The target is a lytic transglycosylase from Alphaproteobacteria.

Target sequence: MIANLLSLVFIALQAAPGATDAAPPASAAVQTPSPLPADQQGALRCSAAFALIADRQRQGDEAALAYPPLGERGREFFVQSGARLMDDAGLTRETIALRMRVEANRILEEGSLDEIMPPCLLLLEASGL

Starting nanobody, numbered sequentially rather than by an antibody scheme: EVQLVESGGGLVQPGGSLTLSCAASGSVSSIISMAWYRQAPGKKRELVAEIWNFGLTFYMDSVKGRFTISRDNAKNSVYLQMNSLRAEDTAVYYCAAFVIITRNKGELHWGQGTLVTVSS

Here is the predicted structure of the unmutated complex.
């Protein structure tokens, strides 16, 4: 601590985990994205929900297995929705990836996964996937 | 405690290839996505490629067609095949994993990084 490399690393030059002297921070410096229109935000939220359910299904979670299998269908829903997001909102693939992680974490923190799955499944069925 | 260990970095000539590997260990039952980031000196860290549990992939524009991310769920591992390497690909490459820690919390965990140097 004293032998500080840390005092030097309090400067903007210390951006990356594992760079040198400080223990790397567990998180990246990530800017919160601006809000999307409700329909685009909803498509991202459903895509994140499908990824979370698919993970639980892979692990044999009994409640998750009561939903339809979502590994392939959830991926295809996101591919379809992501193309629309790039066209309509002008988002890059990197920004969409960030927004997916943010949405997944929000769902977990809110505890809202089971609440949002029924409307998300209706949207999935309406999309023909 | 999730730990990510990268390997496969090194020195390579322009036009060459490398494969980066990252293995996750510890409490790894719920890895939702795995990714590679890179940071060149004096630059911000940037997402290179990411792969989600259902197979969805993302690539930054400058590596698309040259880099391929893949995932082996049985081994909790992610790979980055890097072909047609260029000097601008020189960076420290970091593995990252978005992991479910508890029913109500996900976290992004980072590896220590592996250096890739592309130079003649």

All structures here are computed rather than measured, so every effect on binding is a prediction.

## Trial 1: S29F, S33Y, N53M

For S29F, S33Y and N53M together, the predicted call is worse. The binder's Y33 gains contact with target A97 and R101, but F29 and M53 give up hydrogen bonds to target Q59 and the A51 backbone. The pose shifts, and binder Y37 and L47 lose their hydrogen bonds too. Added bulk may be displacing polar contacts.

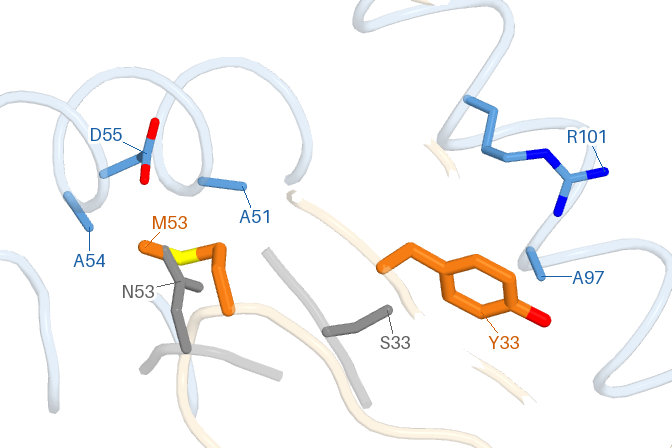
N53M and S33Y beside target A51, D55, A97 and R101, with old side chains gray, new ones orange and target residues blue. In every panel, a dashed line is a polar contact in that particular model; the text counts only contacts that most of the models share.

## Trial 2: N53S, F58N, N104T

The combined effect of N53S, F58N and N104T is to lower predicted affinity. Binder F58 lies against target F78, R93, I96 and A97, whereas N58 only grazes F78. Because S53 finds a hydrogen bond to target D55 and T104 keeps the backbone bond to target E109, the lost aromatic ring is the likeliest cause.

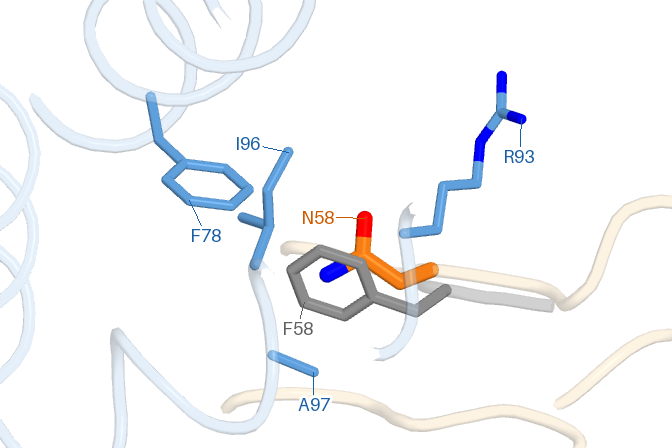
F58N with target F78, R93, I96 and A97.

## Trial 3: I31N, W52Y, N53I, K105H

I31N, W52Y, N53I and K105H are predicted to be strongly affinity-reducing as a set. The variant cannot be placed reliably. In the incumbent, I31 and K105 are peripheral, while W52 rests on target A51, M100 and R101 and N53 bonds to the A51 backbone, so suspicion falls on the two CDR2 changes.

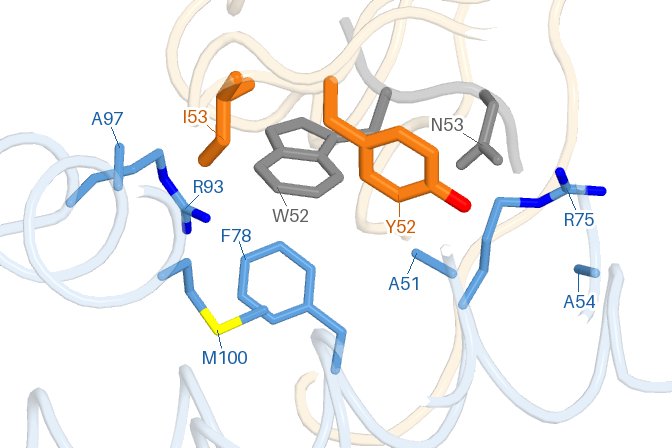
W52Y and N53I near target A51, F78 and M100.

## Trial 4: E50L, F58Y

Incorporating E50L and F58Y is expected to reduce affinity sharply. No dependable pose emerges. Leucine cannot form binder E50's salt bridge with target R101, and tyrosine adds a hydroxyl where F58 meets the largely nonpolar patch of target F78, I96 and A97. Either could be responsible.

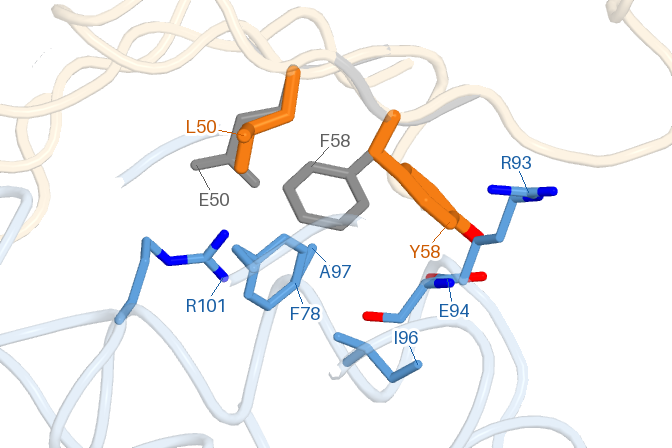
F58Y and E50L laid onto the incumbent's pose, with target F78, I96, A97 and R101.

## Trial 5: R103P, L108E

R103P and L108E render the binder far more potent in the model, and this variant becomes the incumbent. Binder L108 scarcely reaches the target, but E108 forms a salt bridge with target R101 and a backbone hydrogen bond with target A28. P103 remains marginal, although it removes a positive charge near target R56 and may stiffen CDR3.

As the pose shifts, binder Q39 and G42 bond to target T20 and D21, binder N53 switches from target A51 to D55, and binder I32 loosens its contacts. Better charge complementarity is a plausible explanation, but neither change is tested alone.

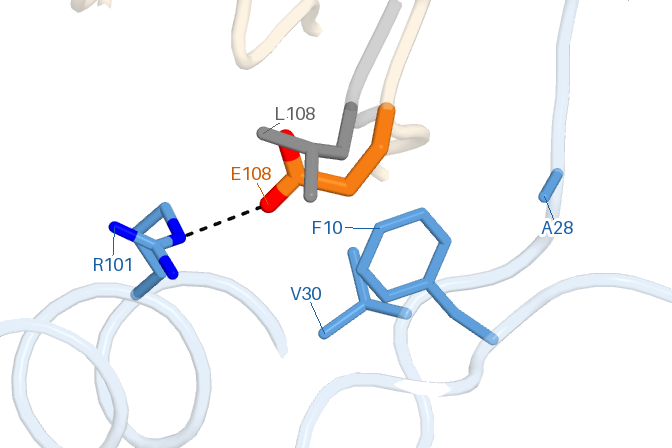
L108E with target A28, V30 and R101.

## Trial 6: F98W, E108L

The computed verdict on F98W with E108L is far worse. The restored leucine touches target R101 but forfeits the salt bridge and the bond to target A28. W98 trades target V30 for L108, and the framework's bonds to target T20 and D21 disappear as the pose moves. This supports a role for binder E108, though the larger ring may share the blame.

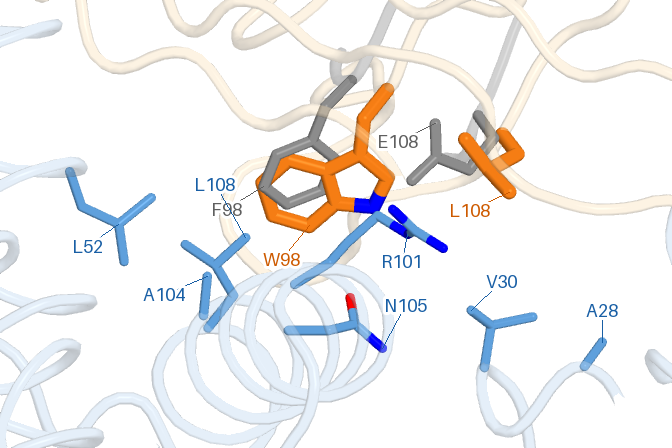
F98W and E108L with target A28, V30, R101 and L108.

## Trial 7: F98E, N104V

What F98E and N104V do is lower predicted affinity greatly, leaving no trustworthy pose. The incumbent's F98 covers target V30, R101, A104 and N105, a surface that glutamate would probably fill poorly. Valine also lacks the amide through which binder N104 bonds to the backbone of target L108.

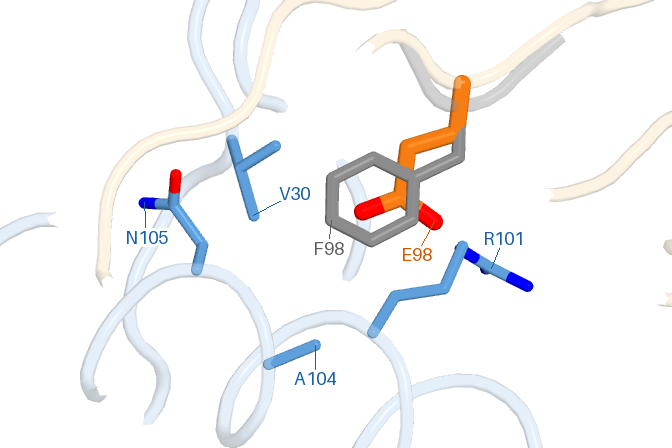
F98E laid onto the incumbent's pose, with target V30, R101, A104 and N105.

## Trial 8: I32L, N53S, G106A

I32L, N53S and G106A are jointly affinity-enhancing in the prediction, and all are carried forward. L32 settles against target L52 and D55, which I32 only brushes, suggesting that leucine's shape fits better. S53 and A106 preserve the hydrogen bonds to target D55 and N105. Binder S30 regains bonds to target D55 and Q59, so a better seated CDR1 may outweigh the loss of the framework bonds to target T20 and D21.

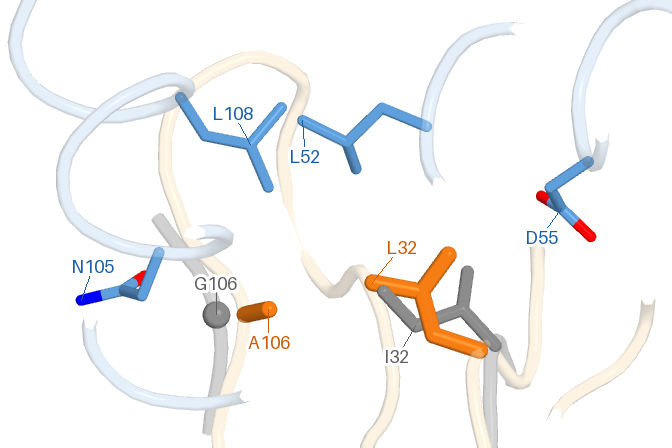
G106A and I32L with target L52, D55, N105 and L108.

## Trial 9: F54Y, L56D, I100V

Introducing F54Y, L56D and I100V is predicted to reduce affinity. Y54 loses the phenylalanine's contacts with target G71 and G74 and its backbone bond to target R75, perhaps because the hydroxyl does not fit. D56 brings a charge against target F78 without forming a salt bridge to R75. V100 still meets target L108.

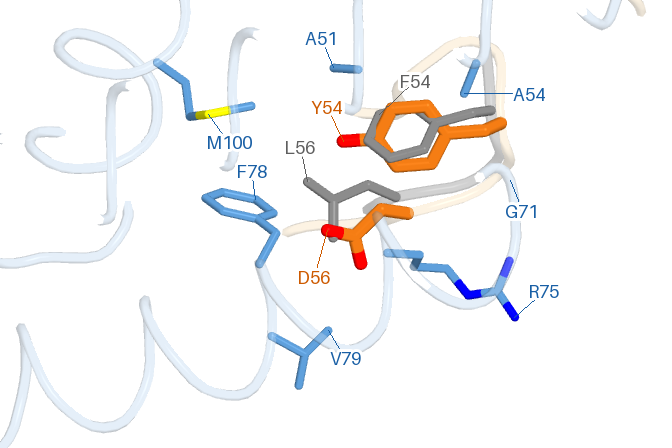
F54Y and L56D with target A51, G71, R75 and F78.

## Trial 10: W52V, S53R, G55D, E107I

W52V, S53R, G55D and E107I leave the binder far less potent in the model. Its placement is uncertain, so only the old contacts offer clues. Valine cannot span target A51, M100 and R101 as W52 does, and arginine may crowd the site where S53 bonds to target D55. Binder G55 and E107 have little contact to lose.

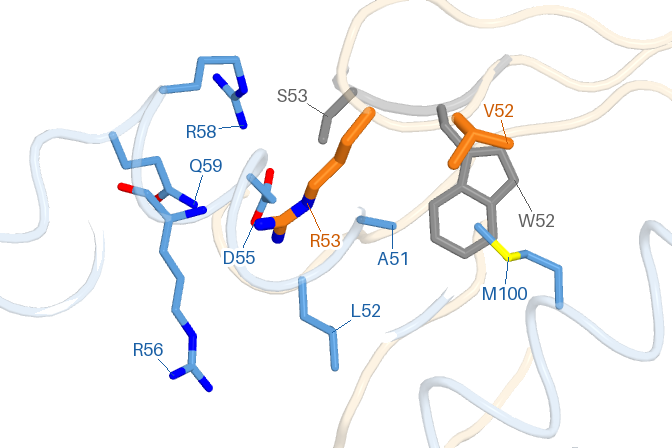
W52V and S53R laid onto the incumbent's pose, with target A51, D55, R58 and M100.

## Trial 11: L56G, N104R

For L56G and N104R, the predicted call is no real difference, and the incumbent stays. G56 largely withdraws from target R75 and F78, but binder W52 and F54 both gain contact with F78, which may compensate. R104 keeps the backbone pairing with target E109 and moves its side-chain hydrogen bond from the backbone of target L108 to that of E109.

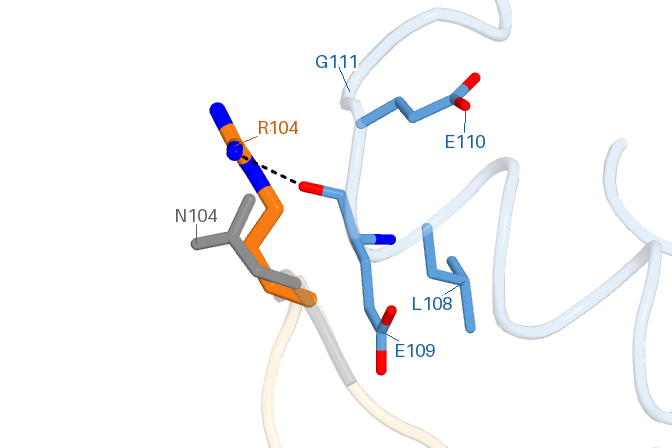
N104R with target L108, E109, E110 and G111.

## Trial 12: S30A, F54L, K105T

Together, S30A, F54L and K105T lower computed affinity steeply. No reliable complex results. Alanine removes the hydroxyl that bonds to target D55 and Q59, and leucine replaces the flat ring lying across target A51, A54, G71, G74 and R75. Both seem costlier than the change at binder K105, on the interface's fringe.

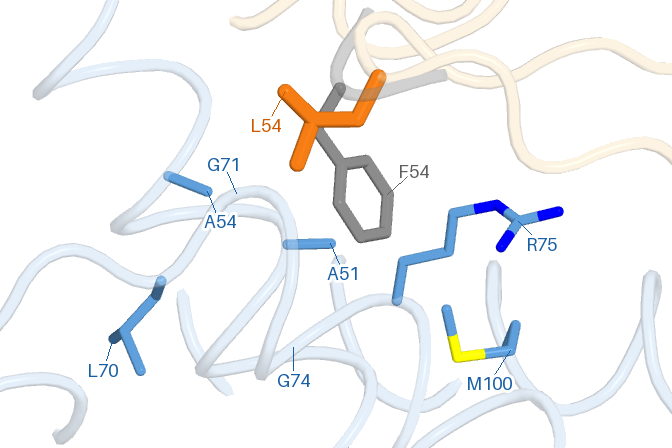
F54L with target A51, A54, G71, G74 and R75.

## Trial 13: L32T, I100T

The pair L32T and I100T is modelled as strongly affinity-reducing, with no well-defined pose. In the incumbent, L32 leans on target L52 and D55, and I100 on target L108. Threonine is smaller and more polar, and probably makes a poor partner for one or both target leucines.

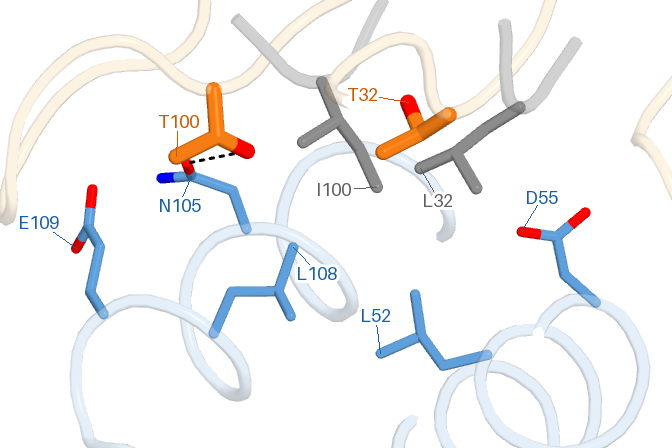
L32T and I100T with target L52, D55 and L108.

## Trial 14: L56E, E107N

Incorporating L56E and E107N is expected to reduce affinity greatly. E56 lies against target R75, F78 and V79 without a salt bridge, echoing D56 and suggesting that acids are unwelcome here. N107 loses a faint contact with the target loop from S27 to V30, and binder L47 loses its backbone bond to target E94.

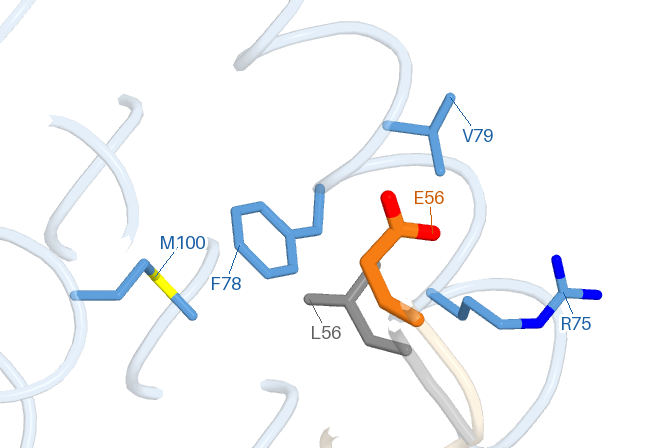
L56E with target R75, F78 and V79.

## Trial 15: S30N, S33N, S53T, G55L

S30N, S33N, S53T and G55L render the binder far less potent by prediction. N30 loses the serine's hydrogen bonds to target D55 and Q59, the clearest visible cost. T53 keeps its bond to target D55, while N33 and L55 contribute little or no contact. Since binder S29 gains a bond to target Q59, the contacts only partly explain so large a drop.

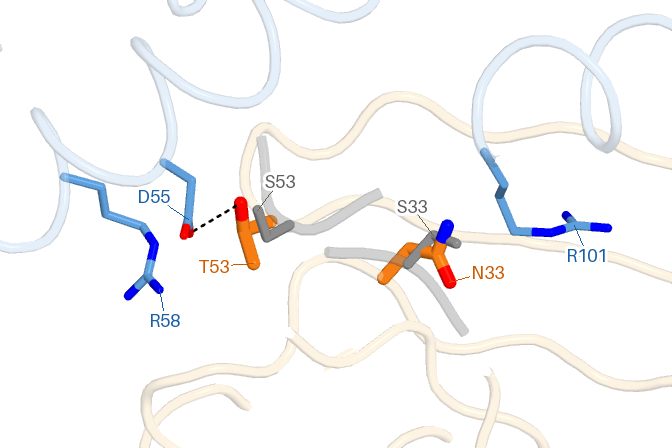
S53T and S33N with target D55, R58 and R101.

## Trial 16: S33T, L56G, T57I, Y59E

The computed verdict on S33T, L56G, T57I and Y59E is better, and the variant becomes the incumbent. T33 presses against target R101, which S33 hardly reaches. With G56, binder W52 and F54 again close onto target F78, and W52 also reaches target A104 in the shifted pose. I57 makes no lasting contact, and E59 only skims target R93, though its charge is complementary.

Binder E108 loses its salt bridge to target R101, so that pairing appears dispensable in this setting. L56G also belonged to a neutral pair in trial 11, and no single change can be credited.

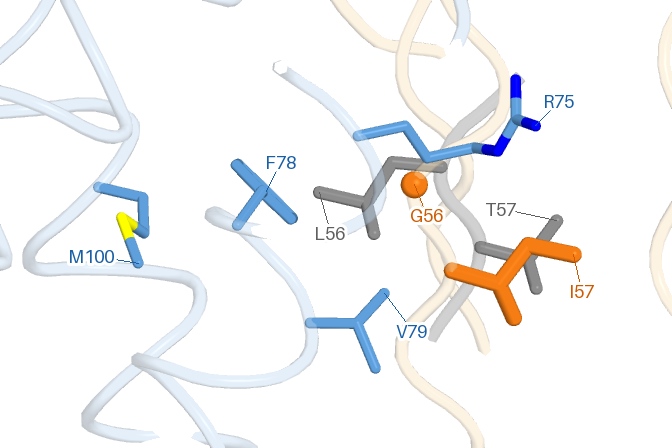
L56G and T57I with target R75, F78, V79 and M100.

## The resulting design

The best design comes from trial 16: EVQLVESGGGLVQPGGSLTLSCAASGSVSSILTMAWYRQAPGKKRELVAEIWSFGGIFEMDSVKGRFTISRDNAKNSVYLQMNSLRAEDTAVYYCAAFVIITPNKAEEHWGQGTLVTVSS

It carries I32L, S33T, N53S, L56G, T57I, Y59E, R103P, G106A and L108E. Its interface is modelled with confidence, and it is predicted to bind far better than the starting nanobody.

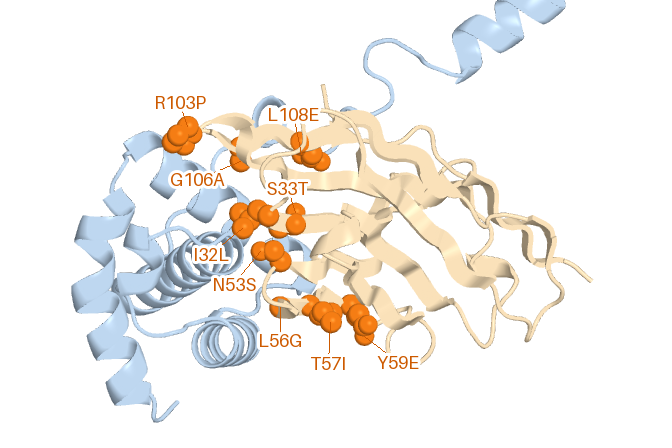
The final complex, with the target pale blue, the binder pale orange and side chains that differ from the start as orange spheres.

## What the predictions favor

The predictions favor an aromatic core of binder W52, F54 and F58 on the target helices around A51, F78 and M100, with binder F98 against target R101 and N105. Target R101 is the polar focus, taking a salt bridge from binder E50, a hydrogen bond from Y37 and contact from T33. Designs with glutamate at binder position 108 fare better than their leucine-bearing comparators.

At the edges, the favored binder offers small hydroxyl side chains at 30 and 53 to target D55, and aliphatic ones at 32 and 100 to target L52 and L108. Binder positions 104 and 106 bond through their backbones and allow some side-chain variation.

Because changes always come in groups, the cautions are inferences. The predictions disfavor replacing the core aromatics, removing the charge at binder position 50 or the hydroxyl at 30, enlarging 53, making 32 and 100 polar, and placing an acid at 56, where glycine is tolerated.